# An antibody Fv against a bacterial KTSC domain-containing protein

The starting design is an antibody Fv that sits across a strand, a loop and a helix of a bacterial KTSC domain-containing protein. All structures and binding outcomes here are computed predictions, and none is a measurement.

Target sequence: MPHVESSMMTAVCYDAALRELEITFATGRVYVYGDVPAEIYAALLAAPSKGEYFNAAIRDAFPTRRTR

Starting design: VH: QVQLVQSGAEVKKPGSSVKVSCKASGYTLTNLYISWVRQAPGQGLEWIGGIVPSSGKTNYNAKFQGRVTITVDKSTTTAYMELSSLRSEDTAVYFCARSERINYVVAMAVWGQGTTVTVSS VL: DIQMTQSPSSLSASVGDRVTITCKASQSIYFLLAWYQQKPGKAPKFLIYAADNLDSGVPDRFSGSGSGTDFTLTISSLQPEDFATYFCQQDFNLPYTFGQGTKLEIK

Here is the predicted structure of the unmutated complex.
């Protein structure tokens, strides 16, 4: 998983074939967000605050499962 | 060690169909993505489509939409790609490839040996 | 669709040479680029993922670099077994697309 600079999340991984965004949170929990366009993943990587972007654009916006 | 073993070479007439198999040997087929890629003689690589084995969800390159069907049989750990209405331009080596998750998702990390399909009148 | 353009299309080189192959994407793919080596009659062999991460067992004379739209594969000192065709592939978005290939031949 690529490391990211964020107080909320430690890693972000995207699978274009599945359209799945996987986020490892600072708590150690891992969530997978389904049906995520590549543009959302790109915007998250580019965001000055990944936590604020997540809360604004990703949280509750996509089908979600916890894997850890 | 996971290997992808494909069915043997095929010679087909124009207008017919071909169904190529890709069996994951050594264990149960994983939930990772299986892609099909072809290579015409002397040419580059062209992604045809793929399937998520666990859900059966498919994606197709628009170029092949309507002529290709990708399926999986979980009980035999085998993926299939069927291409219909064959033309001479479909003469190629057809590969299956499986994604792998290391530190990143690698779309086509493990490849089958290839299946030669020749379409001739 | 994201177009991938490789340069050069073919290259003649000698054992020991330093070789550079480039790959350009029609839009940003960030770092989501893979490199493959293919020898005649064989399936492609995965070399590099995420622009610069070598697969296990790939000799360290191979390296990758780049991000955004411009990417490079470098072989620092060419060996006889390195003569092959090389492909880049973006795995940022479907459909997956490949560069047209760079054929590396013995001079």
């Amino acid at each position: 998983m690529p490391h990211v600079e964020s107080s909320m999340m430690t890693a972000v991984c995207y699978d274009a074939a599945l359209r799945e965004l996987e986020i490892t949170f600072a708590t150690g929990r891992v969530y997978v967000y389904g049906d995520v366009p590549a543009e959302i993943y790109a915007a998250l990587l580019a965001a000055p605050s990944k936590g604020e972007y997540f809360n604004a654009a990703i949280r509750d916006a996509f089908p979600t499962r916890r894997t850890r | 060690q996971v290997q992808l073993v494909q069915s043997g070479a095929e010679v087909k007439k124009p207008g017919s169909s071909v169904k190529v198999s890709c069996k994951a040997s050594g264990y149960t087929l994983t939930n990772l993505y299986i892609s099909w890629v072809r290579q015409a003689p002397g040419q580059g690589l062209e992604w045809i489509g793929g399937i998520v084995p666990s859900s059966g969800k498919t994606n197709y390159n628009a170029k092949f939409q309507g002529r290709v069907t990708i399926t999986v049989d979980k009980s035999t750990t085998t993926a299939y790609m069927e291409l219909s209405s064959l033309r001479s331009e479909d003469t190629a080596v057809y590969f299956c490839a499986r994604s792998e998750r290391i530190n990143y998702v690698v779309a086509m990390a493990v490849w089958g040996q290839g299946t030669t399909v020749t379409v001739s009148s | 669709d994201i177009q991938m353009t490789q340069s050069p299309s073919s290259l003649s080189a000698s054992v020991g040479d330093r070789v550079t192959i480039t790959c350009k994407a029609s839009q940003s793919i960030y770092f989501l680029l893979a490199w493959y080596q293919q020898k005649p009659g064989k399936a492609p062999k995965f070399l590099i993922y995420a622009a610069d991460n070598l697969d296990s067992g790939v000799p360290d004379r191979f390296s990758g670099s780049g991000s955004g739209t411009d990417f490079t594969l470098t072989i620092s000192s060419l060996q006889p077994e390195d003569f092959a065709t090389y492909f880049c592939q973006q795995d940022f978005n479907l459909p997956y697309t490949f560069g047209q290939g760079t054929k590396l031949e013995i001079k």

Numbering runs sequentially along each chain, without an antibody scheme. Heavy-chain R101 lies against target C13 and forms a salt bridge with target E22, while heavy-chain Y104 meets target P2. Heavy-chain Y33 and light-chain L94 and Y96 gather around A17 in the target loop, with heavy-chain V52 on target L18. Light-chain Y30, F31, L32 and F92 rest on the target helix at A42, L45, Y41 and A38, respectively.

## CDR-H3 and the surrounding aromatics

Trial 1 makes heavy-chain Y104S, removing the ring that touches target P2. Predicted binding is about the same, and the starting design remains the current lead. Serine keeps the P2 contact, pairs backbone to backbone with target Y14, and hydrogen-bonds to target Y41 through both backbone and side chain. These bonds may offset the loss of the ring.

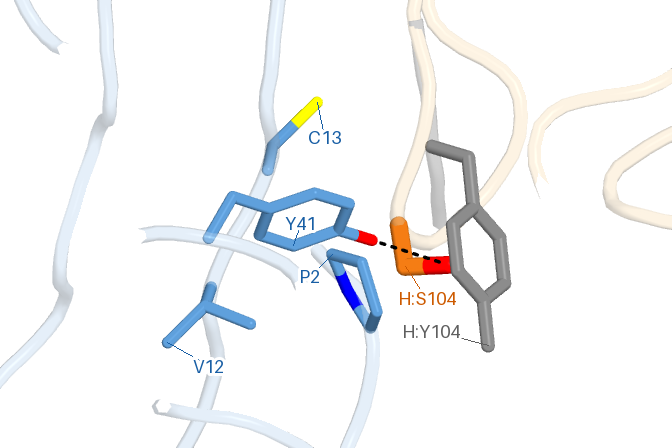
Heavy-chain Y104S near target P2, V12, C13 and Y41, with the old side chain in gray overlaid on the new pose, the new one in orange and target residues in blue. Each close-up shows one of several predicted models, with close polar atoms joined by dashes; a bond that most other predictions lack is treated as absent in the text.

Trial 2 combines heavy-chain R101M and N103I. The arginine contacts target C13 and E22, while the asparagine only grazes target M1 and P2. The pair is predicted to diminish binding. No reliable pose emerges. Methionine cannot keep the salt bridge, a plausible cost, but the isoleucine may also contribute.

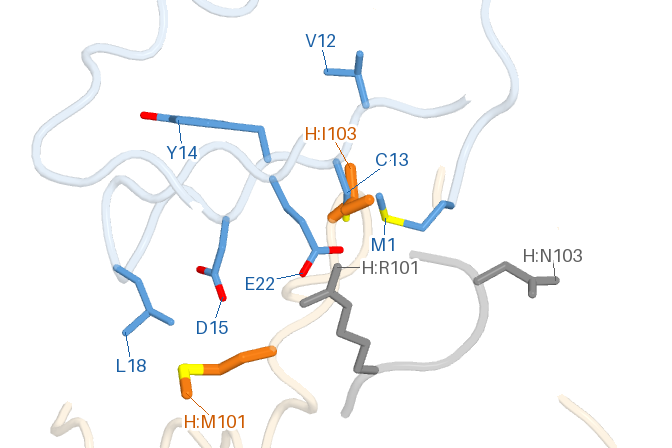
Heavy-chain R101M and N103I, overlaid on the earlier pose near target M1, C13 and E22.

Trial 3 pairs heavy-chain Y104I, at the contact with target P2, with light-chain Y96I, where tyrosine touches target A17 and hydrogen-bonds to its backbone. The variant is less likely to bind, by the model. Its placement is uncertain, though branched isoleucines may fit poorly where flat rings lie.

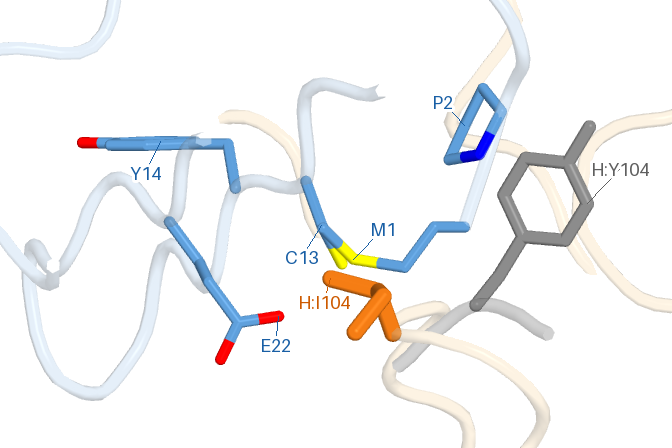
Heavy-chain Y104I, overlaid on the earlier pose near target P2, C13 and Y14.

Trial 4 introduces heavy-chain Y33R and light-chain Y30R, replacing tyrosines on target A17 and A42, respectively. The result is a predicted loss. There is no dependable pose to inspect, but charged, flexible arginines probably cover these small nonpolar residues less well than rings do.

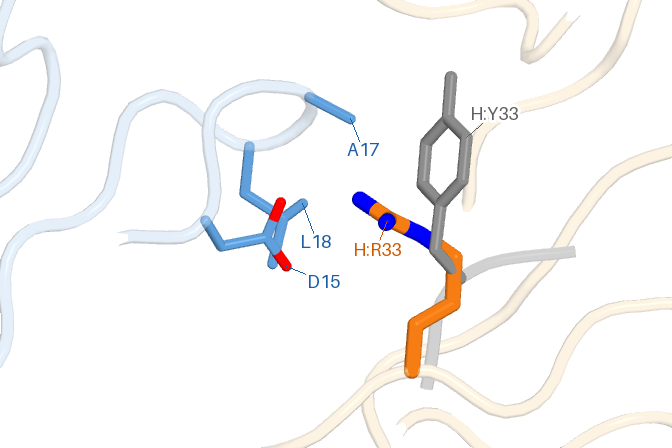
Heavy-chain Y33R beside target D15, A17 and L18.

## The helix near target A38

Trial 5 makes light-chain F92V, shrinking a side chain that rests on target A38. This is predicted to boost binding, and the variant becomes the current lead. Valine still reaches A38, and light-chain Y30 now does too, although heavy-chain V52 leaves target L18. The smaller residue may let the light chain settle more comfortably against the helix.

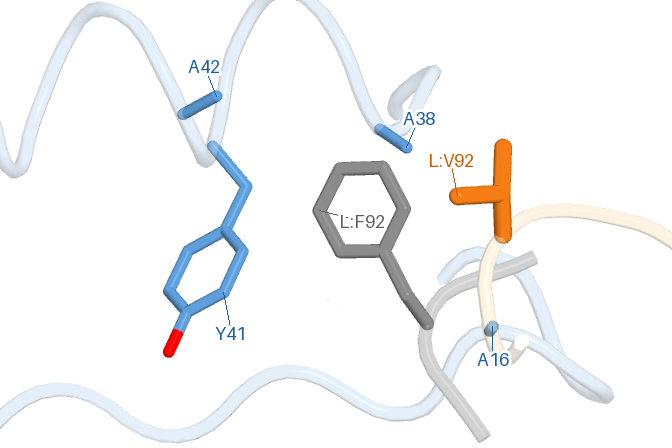
Light-chain F92V with target A16, A38, Y41 and A42.

## The strand edge and adjoining loop

Trial 6 combines heavy-chain Y104N and light-chain Y96F. In the current lead, heavy-chain Y104 touches target P2 and L45, and its backbone hydrogen-bonds to target Y14 and Y41. Light-chain Y96 touches target A17, now without a hydrogen bond. The outcome is a predicted gain, and both substitutions are carried forward.

Asparagine keeps the backbone bonds, lies against target V12 and adds a side-chain hydrogen bond to target Y41. Phenylalanine covers target A16 and A17. Either the added bond or the removal of an unpaired hydroxyl beside the alanines could account for the gain.

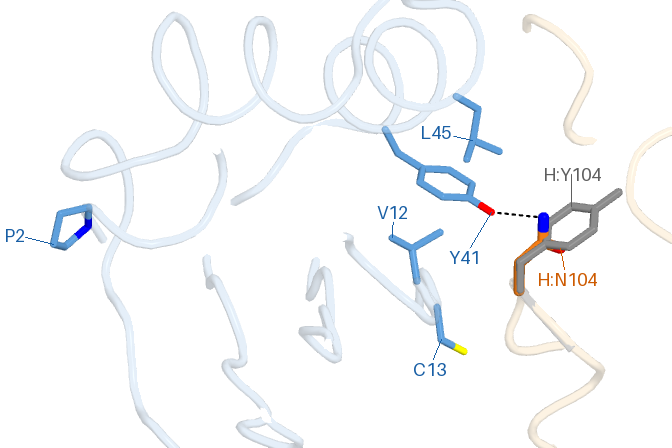
Heavy-chain Y104N among target P2, V12, Y41 and L45.

Trial 7 makes heavy-chain N104P and light-chain D91N. The asparagine bonds to target Y14 and Y41, whereas the aspartate only brushes target A16. By the model, this variant is far less likely to bind. It has no trustworthy pose. Proline is the likelier cause, since it restricts the backbone and lacks both an amide hydrogen and a polar side chain.

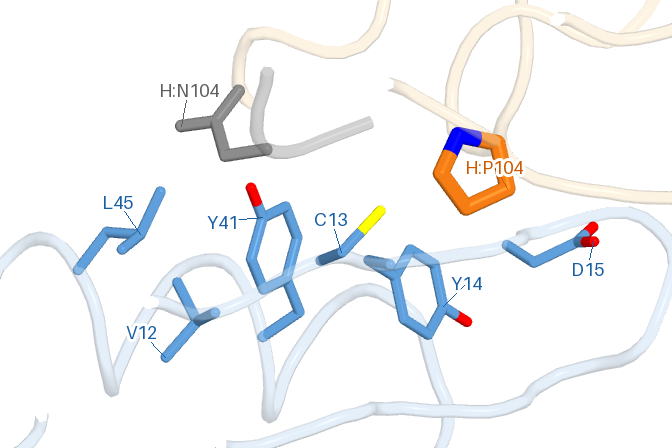
Heavy-chain N104P, overlaid on the earlier pose near target V12, Y14 and Y41.

Trial 8 joins light-chain D91N, at the edge of target A16, with heavy-chain N103G, where asparagine skims target V12 and C13. The pair is predicted to boost binding, and both enter the current lead. Both positions still make only marginal contact, so contacts do not explain the gain. Glycine may ease the CDR-H3 turn, or removing a charge may help near an acidic target.

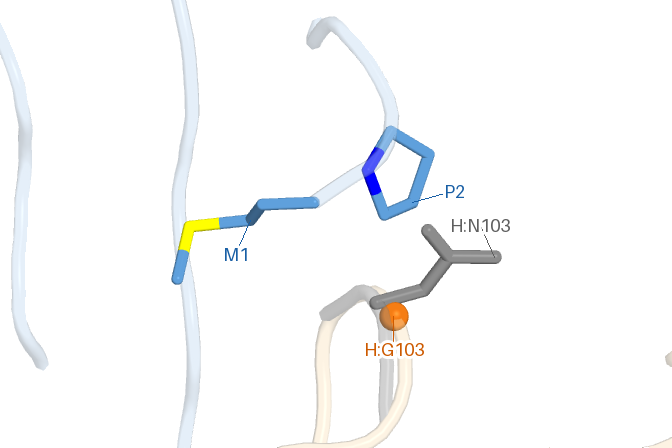
Heavy-chain N103G near target M1 and P2.

## The loop and helix faces

Trial 9 brings together heavy-chain Y33R and light-chain Y30F. The first tyrosine covers target A17 and L18, and the second spans target A38, E39 and A42. A predicted loss follows. Phenylalanine keeps the helix contacts, but arginine scarcely reaches the loop. Target Y41 also loses its packing with light-chain L32 and its bond to the heavy-chain N104 side chain. The poorer cover of the loop suggests that arginine is responsible.

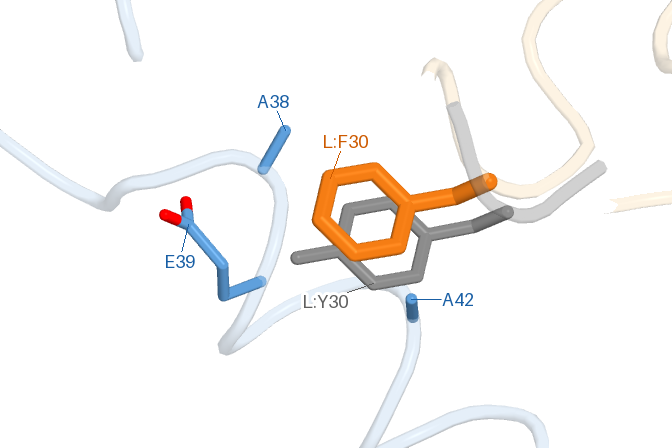
Light-chain Y30F against target A38, E39 and A42.

Trial 10 makes light-chain N93E at a position that just reaches target R19. Predicted binding is essentially unchanged, and the substitution is not kept. Glutamate brushes target A16 and forms no salt bridge with R19, while heavy-chain N104 loses contact with target V12. This site may be too peripheral for the charge to matter.

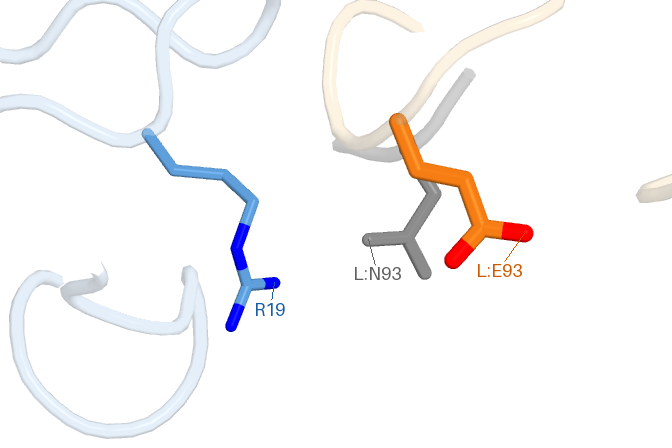
Light-chain N93E near target R19.

Trial 11 combines heavy-chain V106D with light-chain Y30R. The valine lies against target D15 and pairs with the backbone of target Y14, and the tyrosine covers target A38, E39 and A42. The predicted loss is large. The model cannot place the complex with confidence. Aspartate could repel D15, and losing the ring on the helix may add to the cost.

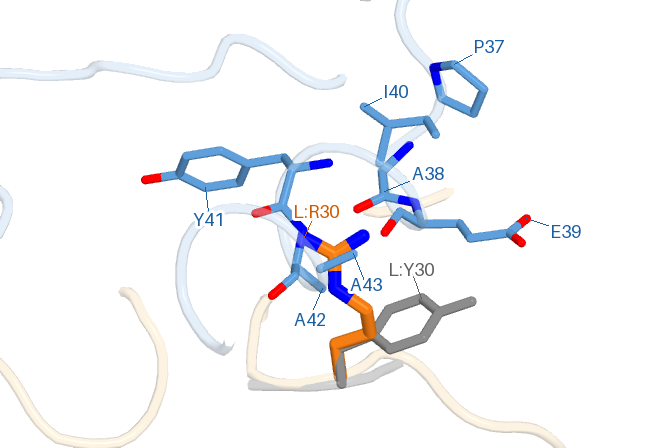
Light-chain Y30R, overlaid on the earlier pose near target A38, E39 and A42.

Trial 12 tests light-chain Y30F alone, taking the hydroxyl off the ring over target A38, E39 and A42. The variant is about as likely to bind, by the model, and the current lead stays. The same contacts persist, so the hydroxyl seems dispensable. This also points to heavy-chain Y33R as the main liability in trial 9.

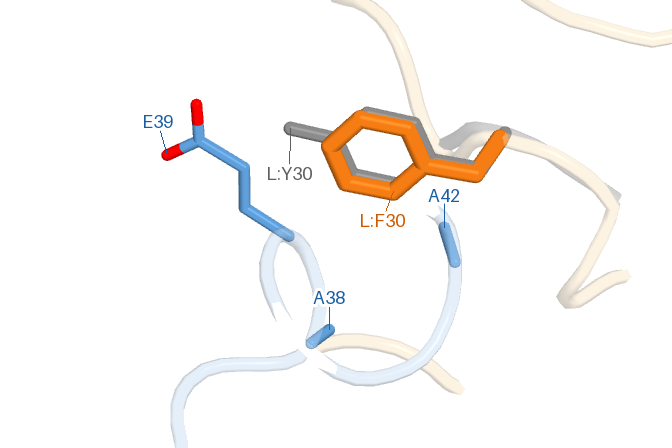
Light-chain Y30F beside target A38, E39 and A42.

Trial 13 makes heavy-chain V106Y, at the contact with target Y14 and D15, and light-chain L94Y, at the contact with target A17. Together they are predicted to diminish binding. Both tyrosines keep the old contacts, with the first adding target C13 and the second a hydrogen bond to the A17 backbone. Heavy-chain V52 regains target L18, while heavy-chain N104 loses target V12. These contacts do not readily explain the loss, though the extra bulk may strain the fit.

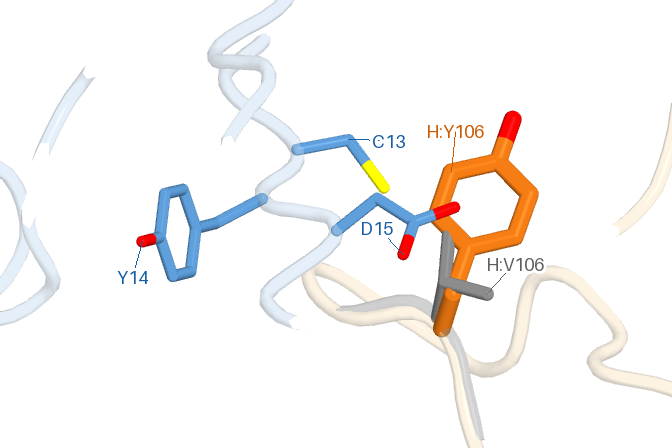
Heavy-chain V106Y alongside target C13, Y14 and D15.

Trial 14 pairs light-chain F31L and L94H. The phenylalanine spans target Y41, A42 and L45, and the leucine sits on target A17. Binding is much less likely, by the model. The new leucine reaches only L45, while histidine stays on A17.

Other contacts shift: heavy-chain V52 replaces heavy-chain Y33 on target L18, heavy-chain V105 meets target Y41, and light-chain L32 meets target A38. Reduced helix coverage and a polar ring against alanine are both plausible costs, which this trial cannot separate.

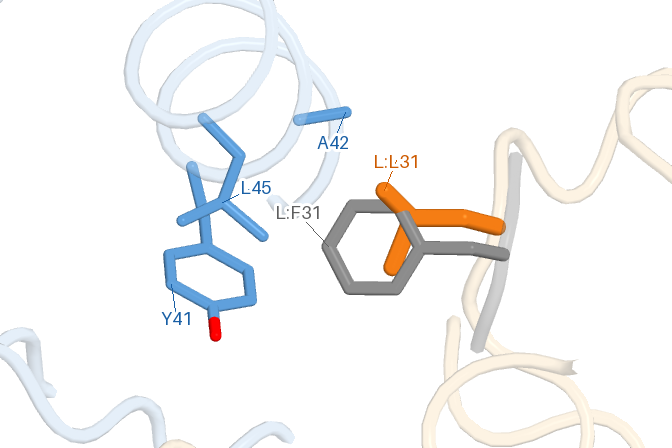
Light-chain F31L facing target Y41, A42 and L45.

## Around target Y14, D15 and Y41

Trial 15 introduces heavy-chain G103I and V106K. The glycine lightly touches target M1, V12 and C13, and the valine contacts target Y14 and D15. The result is a large predicted loss, with no reliable pose. Although lysine could in principle pair with D15, its length or the isoleucine's bulk may disturb CDR-H3 along the strand.

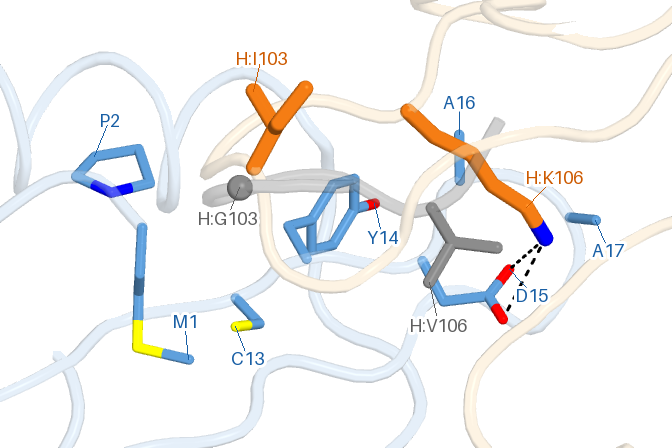
Heavy-chain G103I and V106K with target M1, C13, Y14 and D15.

Trial 16 couples heavy-chain G103I, at the same glancing contact, with light-chain L32Y, replacing a leucine on target Y41. This is predicted to diminish binding sharply. The pose is again uncertain. Sharing a large loss with trial 15 casts suspicion on the isoleucine, but it is never tested alone, and the new tyrosine could crowd Y41.

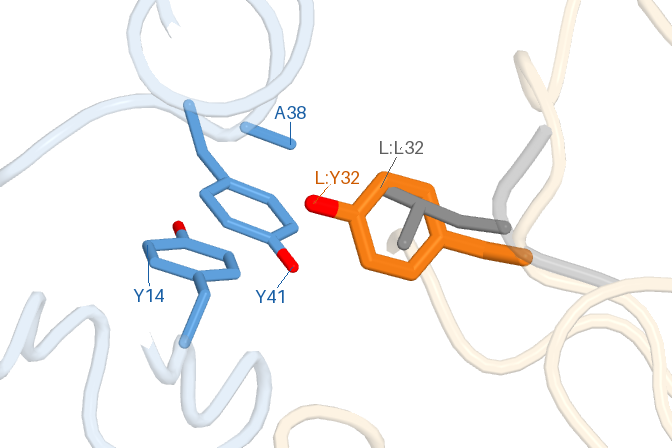
Light-chain L32Y near target Y14, A38 and Y41.

Trial 17 makes heavy-chain V106E alone, replacing the valine that lies on target D15 and bonds to the backbone of target Y14. The variant is far less likely to bind, by the model. The backbone bond survives, but the new carboxylate sits close to that of D15. Heavy-chain N104 shifts its packing from target V12 to Y41, and heavy-chain V52 gains target L18. Charge repulsion is the likely cause, consistent with the aspartate in trial 11. The tyrosine and lysine variants, although paired with other substitutions, suggest that size may matter too.

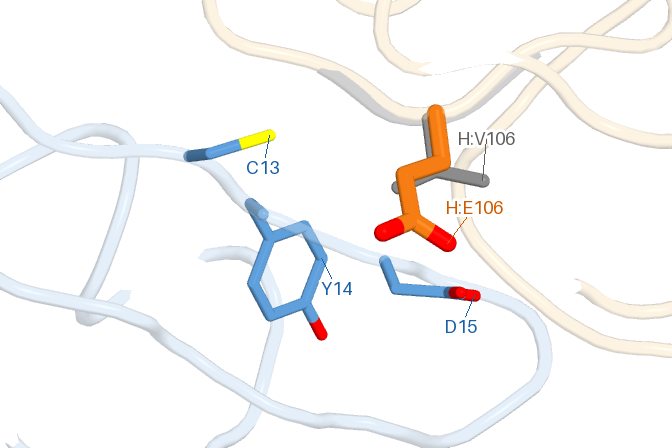
Heavy-chain V106E beside target C13, Y14 and D15.

## The whole interface

The best design overall comes from trial 8 and carries heavy-chain N103G and Y104N with light-chain D91N, F92V and Y96F. By the model, it is far more likely to bind than the starting design, and its interface is predicted with confidence.

Final design: VH: QVQLVQSGAEVKKPGSSVKVSCKASGYTLTNLYISWVRQAPGQGLEWIGGIVPSSGKTNYNAKFQGRVTITVDKSTTTAYMELSSLRSEDTAVYFCARSERIGNVVAMAVWGQGTTVTVSS VL: DIQMTQSPSSLSASVGDRVTITCKASQSIYFLLAWYQQKPGKAPKFLIYAADNLDSGVPDRFSGSGSGTDFTLTISSLQPEDFATYFCQQNVNLPFTFGQGTKLEIK

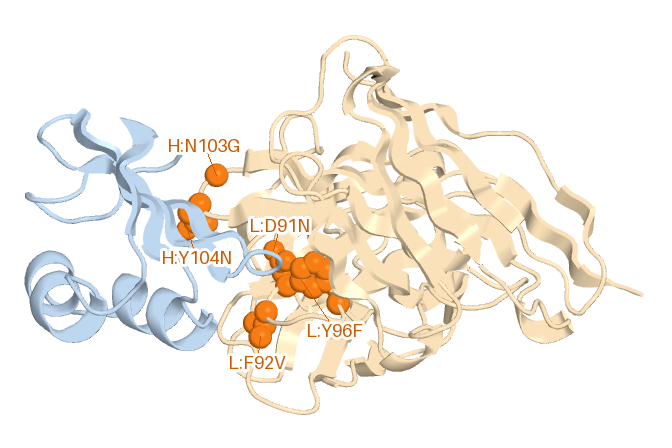
The final complex, with the target in pale blue, the binder in pale orange and side chains that differ from the start as orange spheres.

Along the target strand, the predictions favor a CDR-H3 that pairs with the backbone of target Y14 through heavy-chain positions 104 and 106. The preferred combination has glycine at 103, a small polar asparagine at 104 bonding to target Y41, and a compact, neutral valine at 106 beside target D15. Heavy-chain R101 supplies the salt bridge to target E22.

Elsewhere they favor largely nonpolar cover. Heavy-chain Y33 and light-chain L94 and F96 enclose target A17. On the helix, the light chain does best with aromatic rings at 30 and 31, leucine at 32 and the smaller valine at 92.

The clearest thing to avoid is a negative charge at heavy-chain 106. With less certainty, because the substitutions come in pairs, the predictions also disfavor tyrosine or lysine there, isoleucine at heavy-chain 103, proline or isoleucine at heavy-chain 104, and arginine in place of the rings at heavy-chain 33 and light-chain 30.